# Point mutations in a nanobody against a PepSY domain-containing protein

The target was a PepSY domain-containing protein from Planctomycetia, modelled with the sequence: MTTVMAAPAVTRPQAIGIAEADAVLMYGKYLHTLVLEMSLHDNGWHLEYRPRRDGYRTGGGPHYVIDAETGAIVSKTYYQ

The starting nanobody had the sequence: QVQLVESGGGLAQAGGSLRLSCAASGRIDDDYVMAWFRQPPGKEREFVAAGRWGGDGTYYADSVKGRFTISRDNAKNTVYLQMNSLKPEDTAVYYCAAGEPPGFTRPETYDYWGQGTQVTVSS

Residues are numbered sequentially along each chain, without an antibody numbering scheme. All structures and binding effects described here were computed, and only experiments could confirm them.

The site included two stretches of the target: a helix and adjoining loop from Val24 to Tyr30, and the C-terminal tail ending in Gln80. On the first, nanobody Val33 and Arg52 lay against target Met26, and Arg52 hydrogen-bonded to the backbone of Val24 and Leu25. Nanobody Asp31 formed a salt bridge with target Lys29 and, like Glu100, touched target Tyr30, while Pro101 and Pro102 of CDR3 met both Tyr27 and Tyr30. At the tail, nanobody Tyr59 engaged target Tyr78, and Thr105 and Arg106 hydrogen-bonded to target Gln80. Nanobody Phe104 spanned the two stretches.

Each mutation was made in the nanobody, and each mutant was compared with the baseline, the best design up to that point.

## F104V

F104V was predicted to destabilize the complex. Phe104 in CDR3 had rested against target Met26, Tyr27 and Tyr78, whereas the valine mutant could not be placed reliably on the target. A short, branched side chain probably could not bridge these residues as the aromatic ring had.

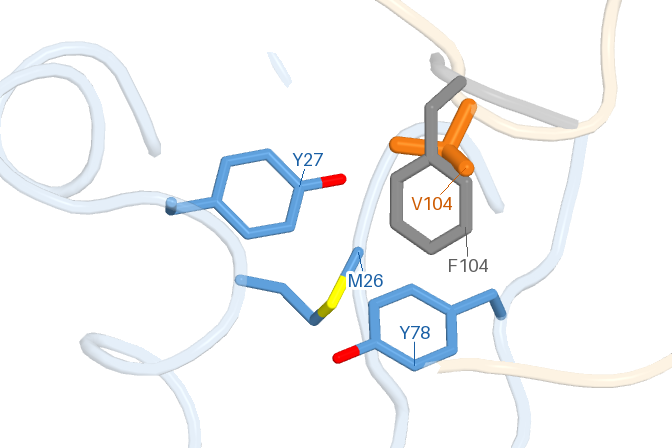
F104V overlaid on the earlier design's pose, with the old side chain in gray, the new one in orange, and target Met26, Tyr27 and Tyr78 in blue. Only one of the repeated predictions is pictured each time, with dashes for its possible hydrogen bonds; some don't hold up in repeat predictions, and the text doesn't count them.

## P101R

The P101R mutant was a poorer predicted binder. The ring of Pro101 had lain against target Tyr27 and Tyr30, and no dependable binding mode emerged with arginine. Proline pairs well with aromatic rings and restrains the backbone, and a flexible, charged residue may have sacrificed both advantages.

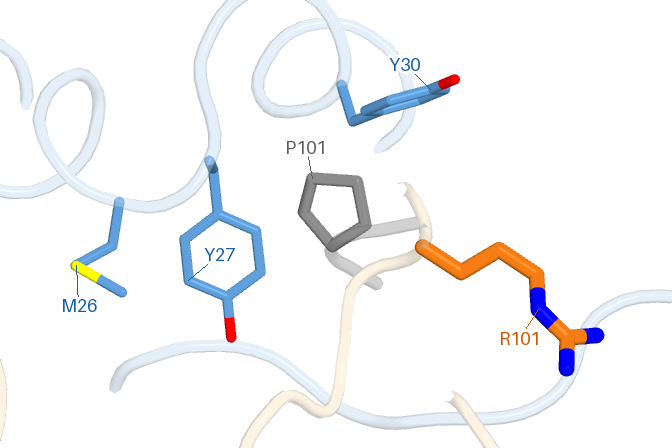
P101R beside target Met26, Tyr27 and Tyr30.

## V33W

V33W, in CDR1, was expected to hurt binding. Valine had made a compact hydrophobic contact with target Met26. The mutant's position was uncertain, so crowding by the much larger indole is only a plausible explanation.

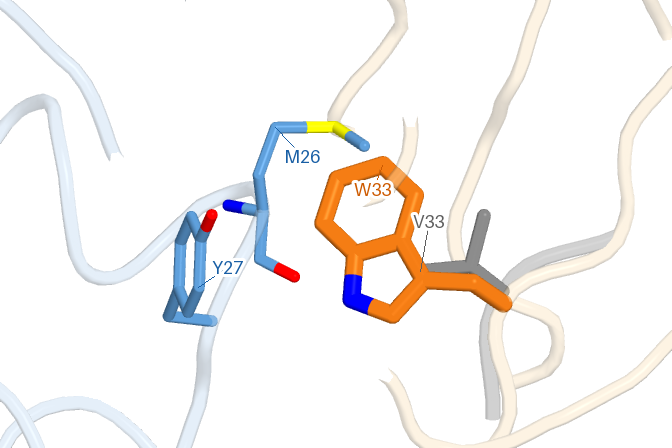
V33W overlaid on the earlier design's pose, near target Met26 and Tyr27.

## F104S

F104S gave a poorer predicted binder. No trustworthy arrangement replaced the one in which Phe104 met target Met26, Tyr27 and Tyr78. Small, polar serine offers little surface to such neighbors, and the result agreed with F104V in suggesting a need for a large nonpolar group.

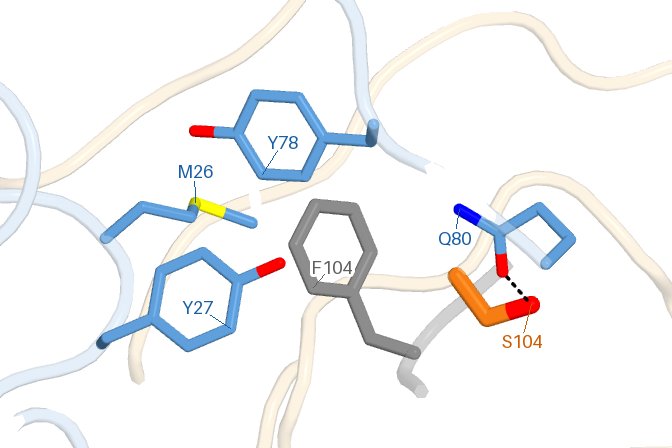
F104S with target Met26, Tyr27, Tyr78 and Gln80.

## T105G

The CDR3 mutation T105G was predicted to destabilize the complex. Thr105 had hydrogen-bonded to target Gln80, and the mutant lacked a well-defined placement. Glycine removes the hydroxyl group and frees the backbone, either of which could have loosened the hold on the tail.

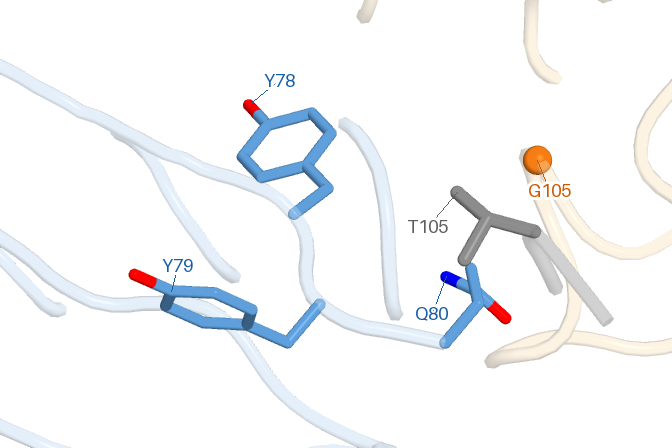
T105G next to target Tyr78, Tyr79 and Gln80.

## G57R

In CDR2, G57R was expected to hurt binding. Gly57 had only grazed target Leu25 and Met26, and no reliable contacts could be assigned to the arginine. There may have been too little room for a long side chain, or the loop may have needed a backbone conformation that favors glycine.

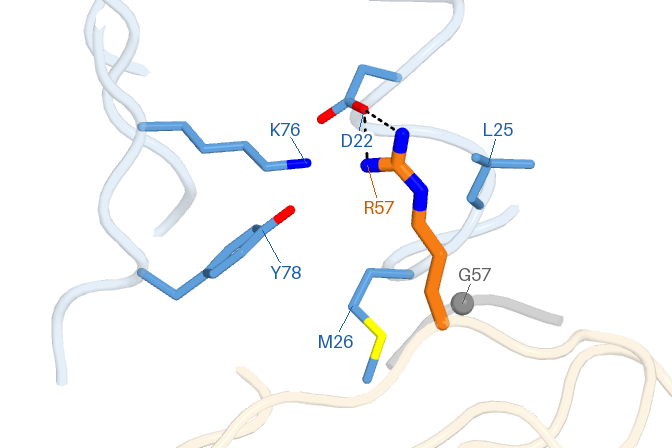
G57R with target Asp22, Leu25, Met26, Lys76 and Tyr78.

## Y110A

The Y110A mutant was a better predicted binder and became the baseline. Neither tyrosine nor alanine at this CDR3 position made a persistent contact with the target. Elsewhere, nanobody Arg52 lost its hydrogen bond to the backbone of target Val24, and Phe104 lost its contact with target Tyr27. The contacts therefore did not explain the gain, although an indirect effect on the shape of CDR3 is possible.

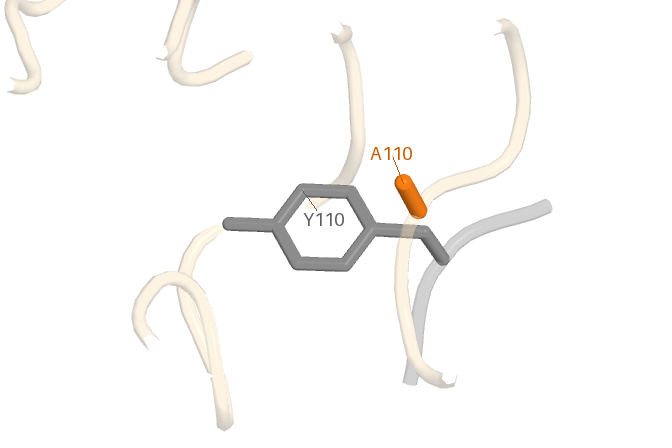
Y110A, with no target residue near enough to be drawn.

## P102F

Added to the Y110A baseline, P102F was predicted to destabilize the complex. Phenylalanine kept the proline's contacts with target Tyr27 and Tyr30 and also reached Leu34 and Arg57. Nanobody Glu100 gained a salt bridge with target Arg57, and nanobody Gly57 a backbone hydrogen bond with target Leu25, while nanobody Tyr59 lost its bond to the backbone of target Tyr78. The wider reach may not have compensated for losing proline's restraint on the loop.

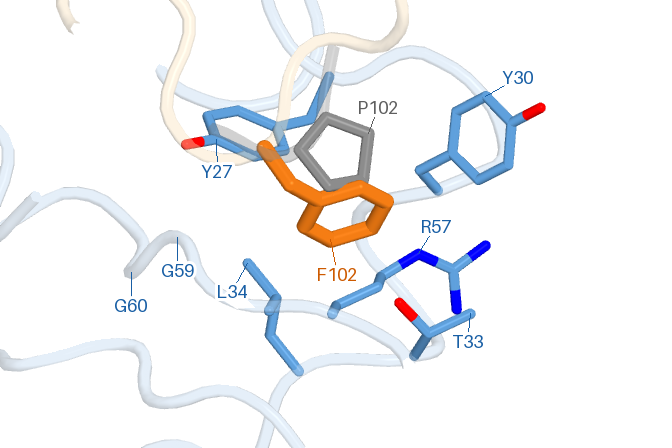
P102F among target residues including Tyr27, Tyr30, Leu34 and Arg57.

## F104L

F104L produced a far poorer predicted binder. In the baseline, Phe104 lay against target Met26 and Tyr78, but the leucine mutant found no convincing fit. Because leucine is itself sizeable and hydrophobic, the valine, serine and leucine results together suggested that the flat shape or reach of the aromatic ring mattered.

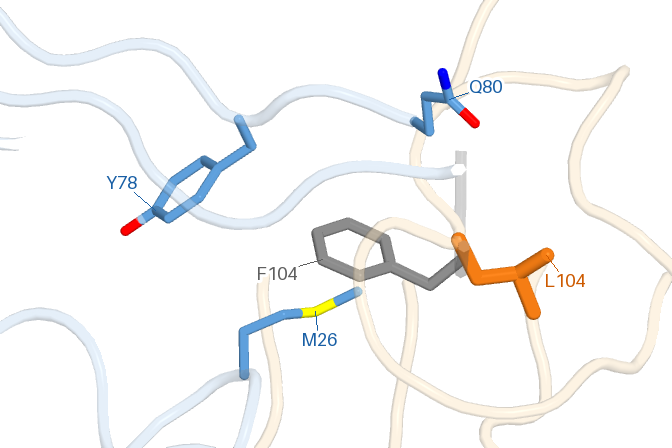
F104L near target Met26, Tyr78 and Gln80.

## P102W

P102W was expected to hurt binding. Tryptophan contacted target Arg57 in place of Tyr27 and Tyr30. Nanobody Glu100 exchanged a hydrogen bond to target Tyr30 for a salt bridge with Arg57. In CDR2, Arg52 regained its bond to the backbone of target Val24, and Tyr59 lost its bond to that of Tyr78. As with phenylalanine, a bulky ring appeared to suit this loop less well than compact proline.

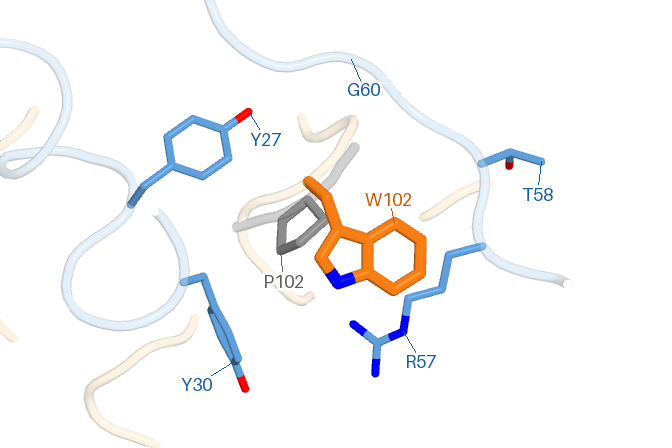
P102W with target Tyr27, Tyr30, Arg57, Thr58 and Gly60.

## P101D

P101D was predicted to destabilize the complex severely. Pro101 had nestled against target Tyr27 and Tyr30, whereas the mutant's orientation was unresolved. A carboxylate is costly to remove from water and poorly matched to aromatic faces, which may have compounded the loss of rigidity.

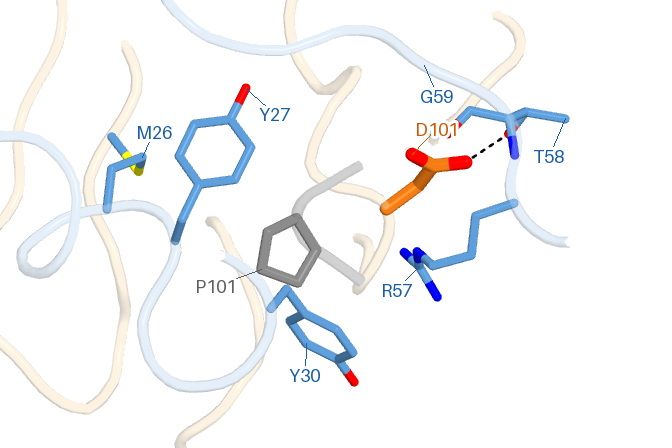
P101D among target residues including Tyr27, Tyr30 and Arg57.

## G57F

The G57F mutant was a much poorer predicted binder. Glycine had sat at the margin of target Leu25 and Met26, and despite these hydrophobic neighbors, phenylalanine yielded no credible model of the complex. Since arginine had also fared badly, limited space or backbone geometry seemed a likelier cause than polarity.

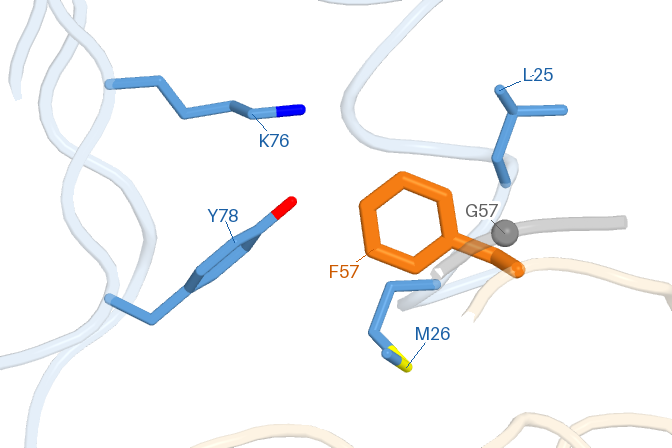
G57F beside target Leu25, Met26, Lys76 and Tyr78.

## P101E

P101E was expected to hurt binding greatly. The proline's packing against target Tyr27 and Tyr30 again gave way to an uncertain placement. Both positive and negative replacements had now been unfavorable, pointing to the loss of proline or the introduction of any charge as the shared problem.

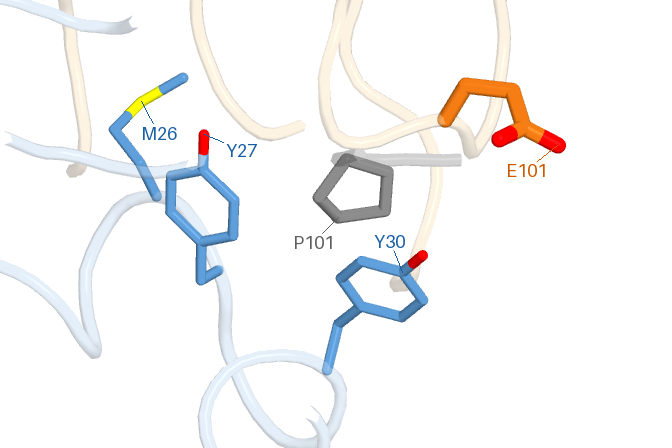
P101E near target Met26, Tyr27 and Tyr30.

## D111K

The charge reversal D111K made a poorer predicted binder. Neither residue at this CDR3 position engaged the target consistently. Relative to the baseline, nanobody Arg52 gained a hydrogen bond to the backbone of target Leu25, and Tyr59 lost one to that of target Tyr78. This exchange offered no clear explanation.

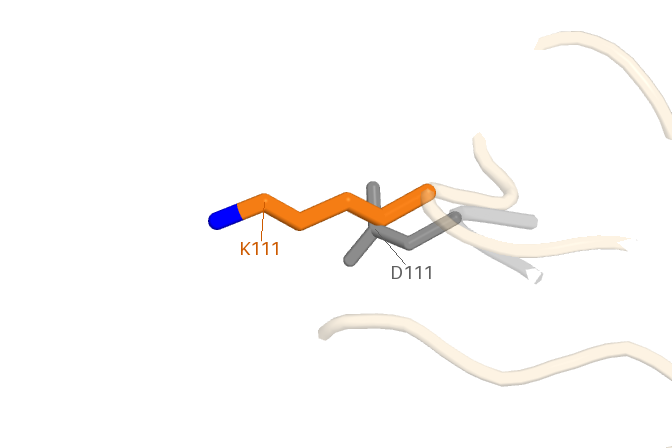
D111K, with no target residue within drawing range.

## Y59A

Y59A was predicted to stabilize the complex, making Y110A+Y59A the baseline. In CDR2, Tyr59 had both packed against target Tyr78 and hydrogen-bonded to its backbone, and alanine retained only the packing. The nanobody framework now joined the interface: Phe47 lay against target Gln80 and bonded to it through its own backbone, and Lys65 hydrogen-bonded to the backbone of target Lys76. Meanwhile, nanobody Asp31 and Pro102 lost their packing with target Lys29 and Tyr27, respectively. Removing the large ring may have let the target's tail settle closer to the framework.

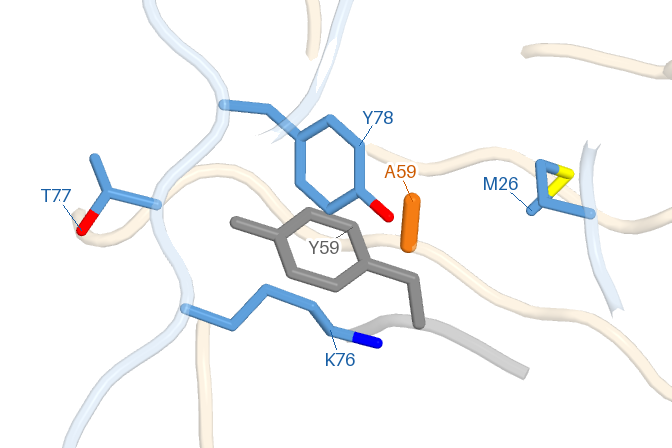
Y59A with target Met26, Lys76, Thr77 and Tyr78.

## P102F revisited

On the Y110A+Y59A baseline, P102F gave a far poorer predicted binder. Proline had touched target Tyr30, and phenylalanine added Leu34 and Gly59. Nanobody Asp31 recovered its packing with target Lys29, and nanobody Arg52 and Gly57 gained hydrogen bonds to the backbone of target Val24 and Leu25. However, the framework contacts of Phe47 and Lys65 disappeared. In all the aromatic mutants at position 102, gains elsewhere accompanied losses near the target's C-terminus, suggesting that the larger ring shifted the whole interface.

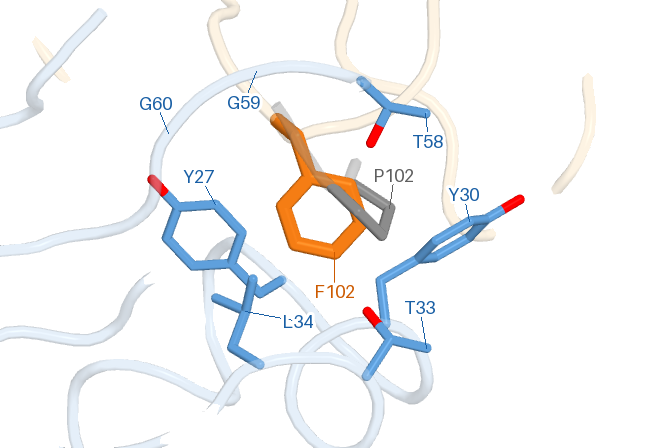
P102F among target residues including Tyr30, Leu34 and Gly59.

## The resulting design and the preferences of the target

The best design was Y110A+Y59A, a far better predicted binder than the starting nanobody, with the sequence: QVQLVESGGGLAQAGGSLRLSCAASGRIDDDYVMAWFRQPPGKEREFVAAGRWGGDGTAYADSVKGRFTISRDNAKNTVYLQMNSLKPEDTAVYYCAAGEPPGFTRPETADYWGQGTQVTVSS

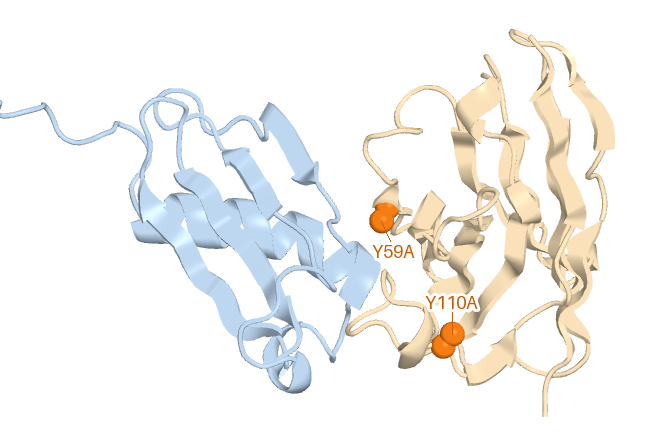
The whole final complex, with the target in pale blue, the nanobody in pale orange, and the Y110A+Y59A side chains as orange spheres.

Its interface was modelled with moderate confidence. Nanobody Phe104 contacted target Met26, Tyr27 and Tyr78, and Gly103 shared a backbone hydrogen bond with target Gly60. Nanobody Thr105 hydrogen-bonded to target Gly60, Tyr79 and Gln80, while Arg106 formed a salt bridge with target Asp54. In the framework, Phe47, Asp62 and Lys65 engaged target Gln80, Thr77 and Lys76, respectively.

Overall, the predictions favored a binder with an aromatic Phe104 between target Met26 and Tyr78, compact prolines at 101 and 102 against the Tyr27 and Tyr30 surface, and a hydrogen-bonding threonine at 105 beside the tail. Around this core they favored small nanobody residues: valine at 33, glycine at 57, alanine at 59 and, for reasons the contacts did not reveal, alanine at 110. They disfavored charge at 101, smaller nonaromatic residues at 104, glycine at 105, lysine at 111, and added bulk at 33, 57 or 102, even where that bulk reached more of the target.